# Variants of a minibinder against a Pseudomonas Inovirus Gp2 family protein

The target is an Inovirus Gp2 family protein from Pseudomonas.

Target sequence, possibly a single domain: MKMKESFRDTYNGLKVNASKDKGYGVYPVILKRIHDQLMNLQEHHSRITVVRIDLHFPWNHKTNNKLENQLLSRFIKMCKADLGSFGWGQHKRFIHGWVKEVGEVAKSHYHLFFGFQTLQRLLGKISGDGHTGMWKMFEDRWIELTGGTVHFVKNPHFLSRDDKRKFADCFYHLSYLAKIRDKHFGTGETHRRFGFSKLASKQMPPTVLEELMAA

Starting sequence of the 69-residue minibinder: MSKKLKEQVELFHRFLKYAARRSFDEEEKRGLEEALAILRALAAAGDAEGLRAHIEEQKEQWVKEAAEQ

Predicted structure:
């Protein structure tokens, strides 16, 4: 399936991390999913936290594209269940997005983000000596499933409805997921290379939008 | 004005506000706000033909923009 490519450095008035100098554009379909999921979460919560996570398999992992995506889906489900538990603030709504980076020689890995309501006390610390809090929970779940490693990319983004600049900064950082880098067309194997949560807009649910267009 | 048209106008009014709120592109935002103002003026005037035409024009524009993204 061929996706539309763009070399523009903006999307919907937001700056995009495009690499024009290296000939790398972005996929607007991915930019739209990131934008919409962030906006839809902010319809429910005035303050949200967005974290960027890179997930790697262990060095002795045997490549299996279908199993890898199943493990990722399981990881996301487990993390959302933990965040929904009493000890982690009983979060009811989450967003996520991921892109699989596939190399010819290097093993696949995932670039992922999570978004959820900001609860000030629960993140903990990122440390080379050992993570704490929510960072430790994310790491423990991936290790449990795969034995692999987790890298937390940059500090978390703390967004509020009142601060469009922080939204733009977060979007710019996440737009990295939309880059056309590391595509291997013509291999004959097709498997899902990105996935997103489908949190609907509270203000314009899909059923209302469908009614509008049909009329 | 028919009940069907009144419902369509209300839905489209809701859509235009929603789209303008979500835009970070100042030119796009201004255009959406302008479309909203036109919708309100036509409704106030009771101009049923104008309302239908305006709504259809905006739907066509929205479909075209969605296909380009």
């Amino acid at each position: 399936m061929k996706m539309k490519e763009s070399f523009r450095d903006t999307y919907n008035g937001l700056k995009v991390n495009a690499s024009k100098d290296k000939g790398y554009g972005v996929y607007p379909v991915i930019l739209k999913r990131i934008h919409d999921q962030l906006m839809n979460l902010q319809e429910h919560h005035s303050r949200i936290t967005v974290v960027r996570i890179d997930l790697h398999f262990p060095w002795n992992h045997k490549t299996n594209n279908k199993l890898e995506n199943q493990l990722l889906s399981r990881f996301i489900k487990m993390c959302k269940a933990d965040l929904g538990s009493f000890g982690w603030g009983q979060h009811k709504r989450f967003i996520h997005g991921w892109v699989k980076e596939v190399g010819e020689v290097a093993k696949s890995h995932y670039h992922l983000f999570f978004g959820f309501q900001t609860l000030q006390r629960l993140l903990g610390k990122i440390s080379g000596d050992g993570h704490t809090g929510m960072w430790k929970m994310f790491e423990d779940r991936w290790i449990e499933l795969t034995g692999g490693t987790v890298h937390f990319v940059k500090n978390p983004h703390f967004l509020s409805r009142d601060d469009k600049r922080k939204f733009a900064d977060c979007f710019y950082h996440l737009s990295y997921l939309a880059k056309i880098r590391d595509k291997h067309f013509g291999t004959g194997e097709t498997h899902r290379r990105f996935g997103f949560s489908k949190l609907a807009s509270k203000q314009m649910p899909p059923t209302v939008l469908e009614e509008l267009m049909a009329a | 004005m028919s009940k069907k048209l009144k419902e369509q106008v209300e839905l489209f009014h809701r859509f235009l506000k929603y789209a303008a709120r979500r835009s970070f592109d100042e030119e796009e935002k201004r255009g959406l706000e302008e479309a909203l103002a036109i919708l309100r003026a036509l409704a106030a005037a009771g101009d049923a033909e104008g309302l239908r035409a305006h709504i259809e024009e905006q739907k066509e524009q929205w479909v075209k923009e969605a296909a380009e993204q």

One side of the target site is a largely hydrophobic C-terminal stretch that includes Met204, Leu209, Leu212 and Met213. The other combines a helix bearing Asp36, Met39, Asn40 and Glu43 with the Asn12 to Leu14 loop, Lys164 and Phe167. The binder meets the site mainly through helix 1, the following loop and helix 3.

All structures and binding outcomes here are computed predictions, not measurements. Each round modifies the running best, initially the starting design.

## Round 1: R22P

R22P is computed to be strongly unfavorable. In binder helix 1, Arg22 forms salt bridges with target Asp36 and Glu43, hydrogen-bonds to Asn40 and lies against Met39. Proline offers no charge and may distort the helix, and the variant cannot be placed reliably on the target.

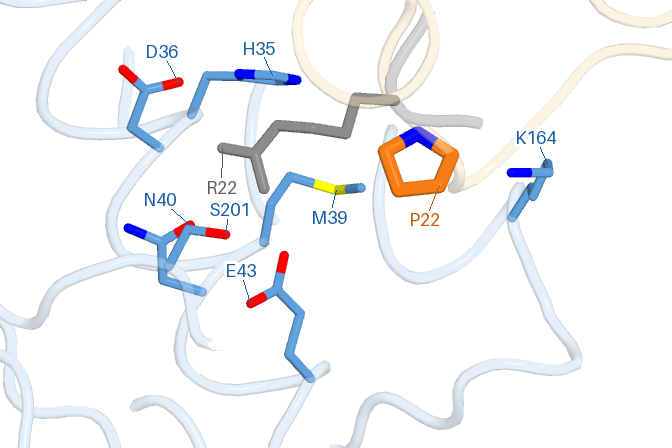
R22P overlaid on the earlier pose, with the old side chain in gray, the new one in orange and target residues, including Asp36 and Glu43, in blue. The close-ups each come from a single predicted structure, whose polar contacts are dashed; the discussion ignores those that don't recur across predictions.

## Round 2: F12M + R22H

With F12M + R22H, the modelled interface deteriorates sharply, and no dependable binding mode emerges. Binder Phe12 originally rests on target Leu212. Histidine is shorter than arginine and mostly neutral, so it probably serves the target's acidic helix poorly, although the two mutations are not tested separately.

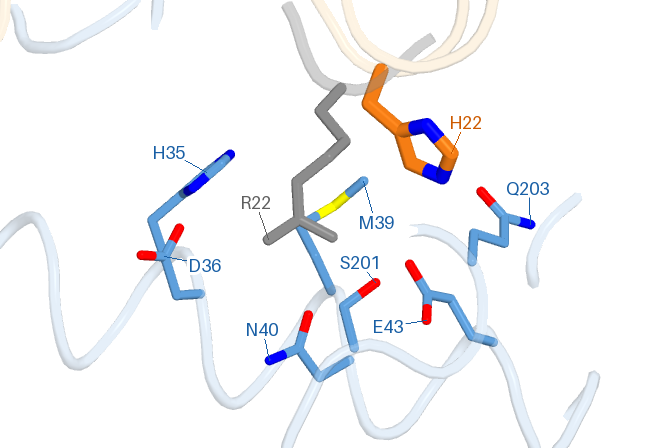
R22H superimposed on the earlier pose, near target Asp36, Asn40 and Glu43.

## Round 3: R22W + F24L + Q69W

R22W + F24L + Q69W is expected to reduce affinity greatly. The binder gives up the charge of Arg22 and the ring of loop residue Phe24, which nestles against target Gly13, Leu14, Lys164 and Phe167. Its terminal Gln69 only grazes the target, making the other changes likelier causes, but the variant's placement is uncertain.

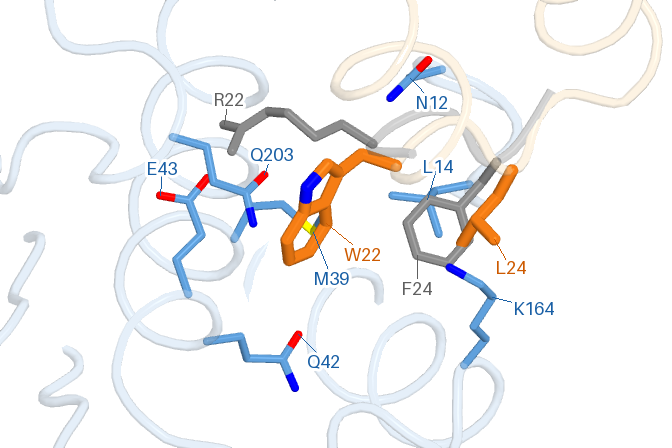
F24L and R22W overlaid on the earlier pose, with target Leu14, Met39, Glu43 and Lys164.

## Round 4: F24T + D25L

The modelled interface deteriorates severely with F24T + D25L, leaving no trustworthy pose. Both original binder residues hydrogen-bond to target Asn12, backbone to backbone. Small, branched threonine cannot cover the surface that phenylalanine does, and either mutation could alter the loop shape that this pairing needs.

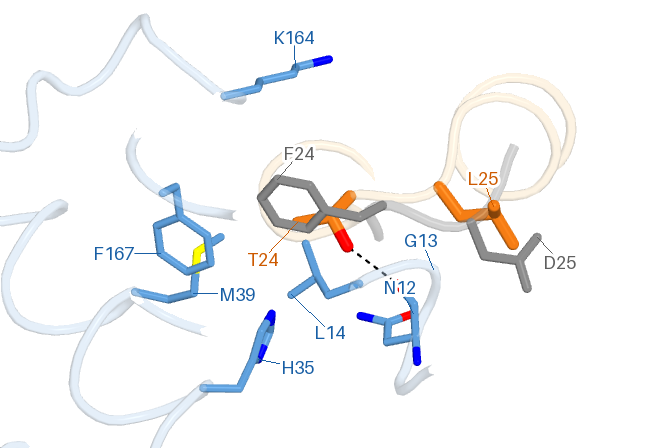
F24T and D25L beside target Asn12, Gly13, Leu14 and Phe167.

## Round 5: R22M

R22M alone is computed to be highly unfavorable, and the binder finds no convincing position. Methionine is long, flexible and comfortable in a helix, but it cannot form salt bridges with target Asp36 and Glu43. This suggests that arginine's charged, hydrogen-bonding tip matters beyond any packing against target Met39.

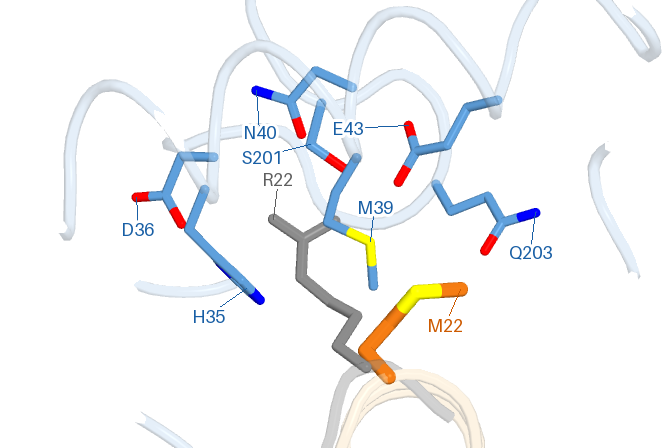
R22M among target Asp36, Met39, Asn40 and Glu43.

## Round 6: R14Q + F15L + F24M

A large reduction in affinity is expected from R14Q + F15L + F24M. In helix 1, binder Arg14 reaches the backbone of target Gln203, while binder Phe15 covers target Met204, Leu209 and Leu212. Shortening the arginine and removing both aromatic rings plausibly weakens both sides of the interface, though no reliable pose is available to show this.

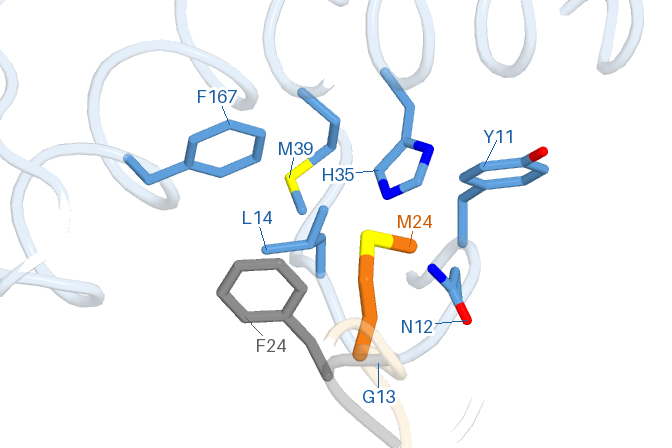
F24M superimposed on the earlier pose, near target Asn12, Leu14 and Phe167.

## Round 7: R22Q + S23A + E56L

R22Q + S23A + E56L makes the modelled interface deteriorate steeply, so the starting design remains the running best. Binder Ser23 and Glu56 only brush target Asn12 and Ala215, respectively. The variant has no well-defined placement, but neutral glutamine's inability to replace the Arg22 salt bridges is a plausible cause.

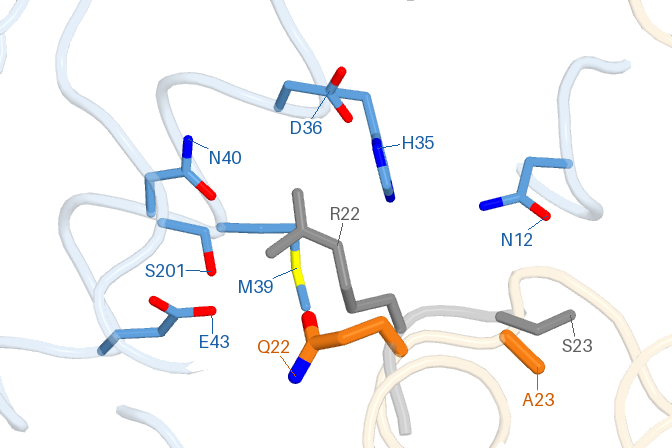
R22Q and S23A overlaid on the earlier pose, with target Asn12, Asp36 and Glu43.

## Round 8: E7R + W62I

With E7R + W62I, the modelled interface improves, and the variant becomes the running best. Binder Glu7, in helix 1, has no stable partner, whereas Arg7 forms a salt bridge with target Glu211. In helix 3, Ile62 keeps tryptophan's contact with target Met213.

Elsewhere, binder Arg14 gains packing against target Val208, and binder Lys59 loses its hydrogen bond to the target Leu212 backbone. The new charge pair is an appealing explanation, but neither mutation is isolated.

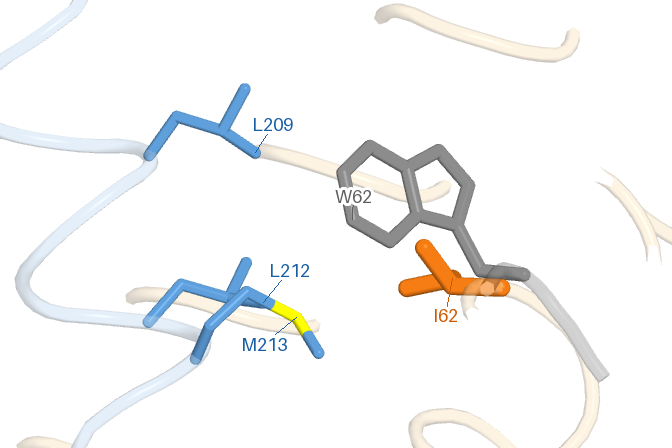
W62I next to target Leu209, Leu212 and Met213.

## Round 9: E28R

E28R is expected to enhance affinity and is carried forward. In binder helix 2, Glu28 makes no lasting contact, and Arg28 only skims target Asn12. Meanwhile, binder Arg22 loses a backbone hydrogen bond to target His35. The gain belongs to this one mutation, but the contacts do not explain it.

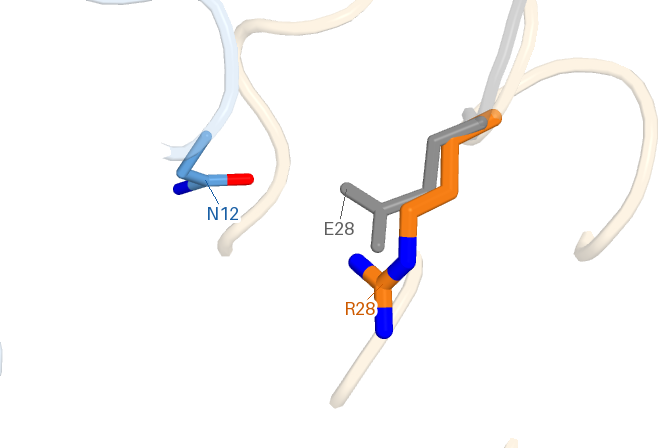
E28R near target Asn12.

## Round 10: L11Q + D25E + Q69K

L11Q + D25E + Q69K is computed to be unfavorable. In helix 1, binder Gln11 gains a hydrogen bond to target Glu211 but gives up leucine's contact with target Leu212. Binder Glu25 lies against target Asn12 and Gly13 without the former backbone pairing, and binder position 69 stays marginal. Either the lost hydrophobic contact or the altered loop could be responsible.

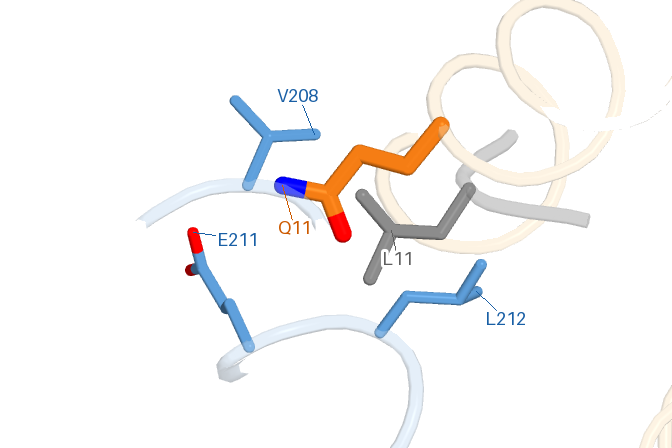
L11Q with target Val208, Glu211 and Leu212.

## Round 11: F12M + R22N + I62P

Affinity is expected to fall with F12M + R22N + I62P. Binder Met12 still meets target Leu212, but binder Asn22 retains only the contact with target Met39. Pro62 leaves target Met213 and may disturb helix 3. Binder Phe15 also loses target Leu212, and binder Asp25 its pairing with target Asn12. These losses apparently outweigh packing and hydrogen bonding gained elsewhere.

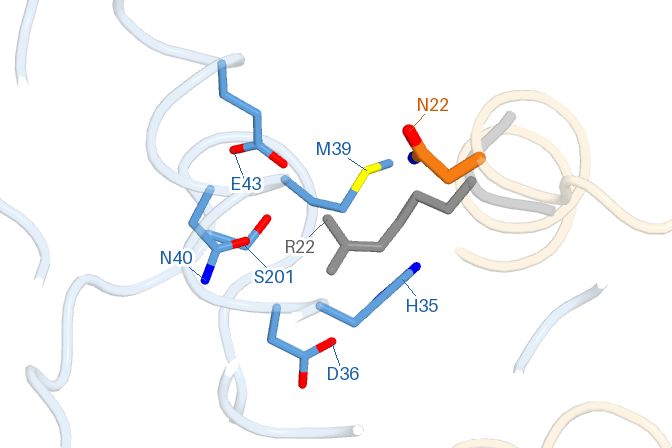
R22N facing target Asp36, Met39 and Glu43.

## Round 12: F12M + H13D + K64R

F12M + H13D + K64R is computed to be favorable, and all three mutations enter the running best. Binder Met12 takes over phenylalanine's contact with target Leu212, while positions 13 and 64 have no persistent target contact before or after. Binder Lys59 regains its packing against Leu212 and its hydrogen bond to that residue's backbone.

Flexible methionine may let this region settle more closely, though its contribution is not isolated. Its presence here suggests that the accompanying mutations drive the losses in rounds 2 and 11.

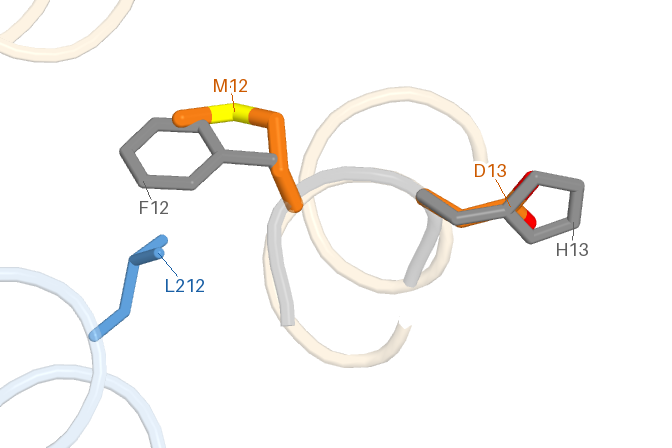
F12M and H13D with target Leu212.

## Round 13: Q8V + K59M

The modelled interface deteriorates sharply with Q8V + K59M. Binder Val8 preserves glutamine's contact with target Ala215. In helix 3, Met59 still touches target Leu212 but loses the hydrogen bond to its backbone and the packing against target Met213.

Lysine's amine suits the exposed carbonyls at a helix end, which methionine cannot satisfy. However, round 8 improves despite losing that bond, so the lost packing or Val8 may also matter.

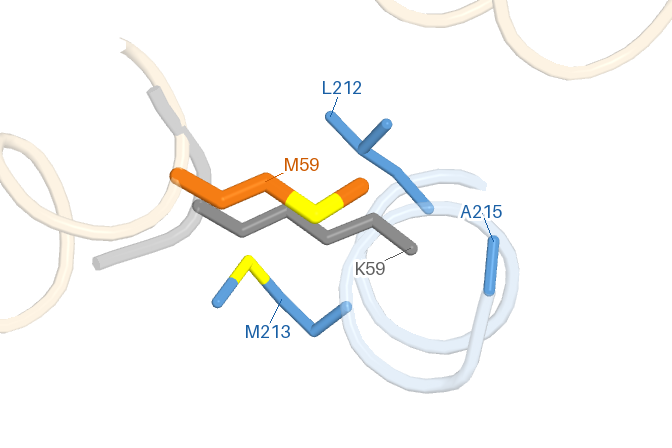
K59M beside target Leu212, Met213 and Ala215.

## Round 14: F15M + R22S + I62L

F15M + R22S + I62L is expected to reduce affinity greatly. Binder Met15 keeps phenylalanine's partners, but Ser22 holds only a backbone hydrogen bond to target Asn12, and Leu62 disengages from target Met213. Binder Asp25 loses its backbone pairing, while binder Arg21 gains a backbone hydrogen bond to target Lys164. Serine's lack of reach and charge probably accounts for part of the decline.

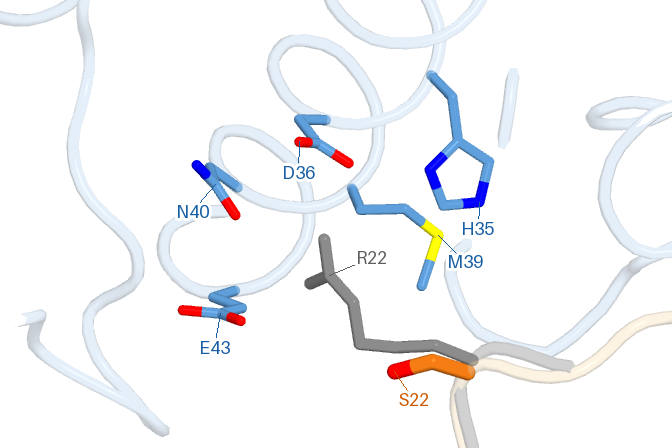
R22S opposite target Asp36, Asn40 and Glu43.

## Round 15: K4A + R28Y + R64K

K4A + R28Y + R64K leaves predicted affinity essentially unchanged, and the running best stands. Binder positions 4 and 64 remain without steady partners, and Tyr28 drops arginine's faint contact with target Asn12. Hydrogen bonds appear from binder Gln8 to the target Leu212 backbone and between the binder Arg22 backbone and target His35. The mutated positions seem tolerant, although opposing effects could cancel.

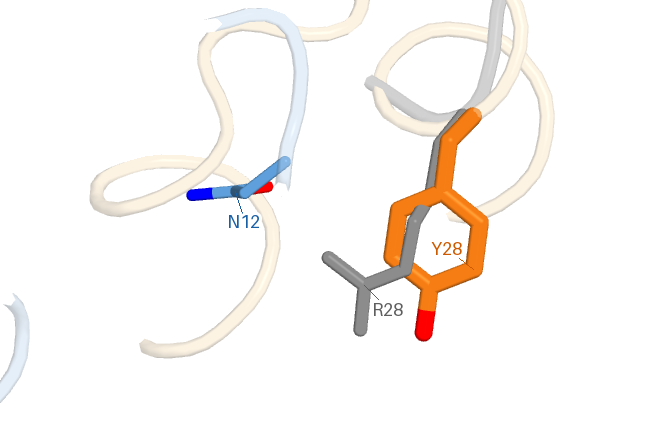
R28Y near target Asn12.

## Round 16: R14M + S23T + A43N

R14M + S23T + A43N is computed to be unfavorable. Binder Met14 still lies against target Met204 and Val208 but cannot hydrogen-bond to the Gln203 backbone, and binder Phe15 loses target Leu212. Binder Thr23 gains a hydrogen bond to target Asn12, while binder position 43 stays out of the interface. The losses appear to outweigh this and other new contacts, though no single mutation can be blamed.

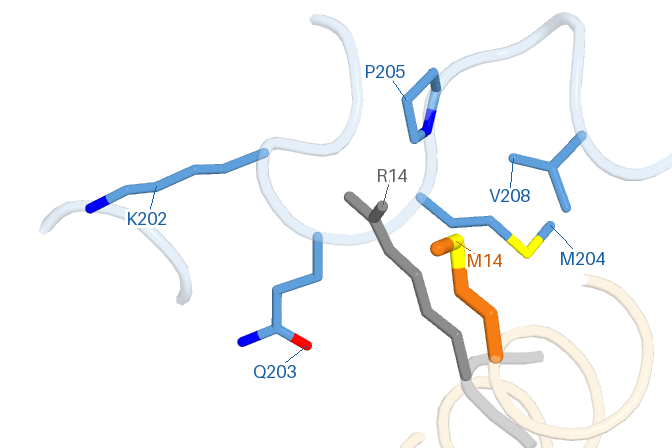
R14M with target Gln203, Met204 and Val208.

## The best design and what the target favors

The best design comes from round 12 and carries E7R + F12M + H13D + E28R + W62I + K64R. Its interface is modelled with confidence and is greatly improved over that of the starting design.

Final sequence: MSKKLKRQVELMDRFLKYAARRSFDEERKRGLEEALAILRALAAAGDAEGLRAHIEEQKEQIVREAAEQ

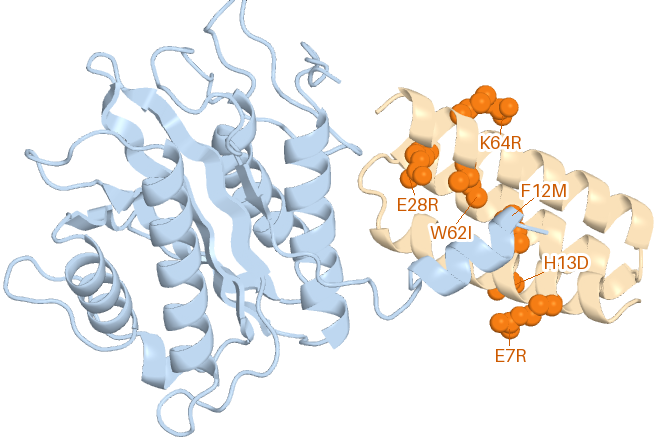
The final complex, with the target in pale blue, the binder in pale orange and side chains that differ from the start as orange spheres.

The predictions most clearly favor arginine at binder position 22, facing target Asp36 and Glu43, since every variant that replaces it fares worse. Evidence from combined mutations also supports an aromatic Phe24 and an Asp25 in a binder loop that pairs with the backbone of target Asn12.

Along the target's C-terminal stretch, the models favor hydrophobic binder side chains, here Leu11, Met12, Phe15 and Ile62. Long, basic binder residues border them: Arg7 pairs with target Glu211, while Arg14 and Lys59 hydrogen-bond to the target backbone. At binder position 28, arginine is preferred to glutamate, although arginine itself may not be essential.

The predictions argue against removing the charge at binder position 22 and, less directly, against proline in the contacting helices, smaller side chains at 15 and 24, a polar residue at 11, and nonpolar replacements for Arg14 or Lys59.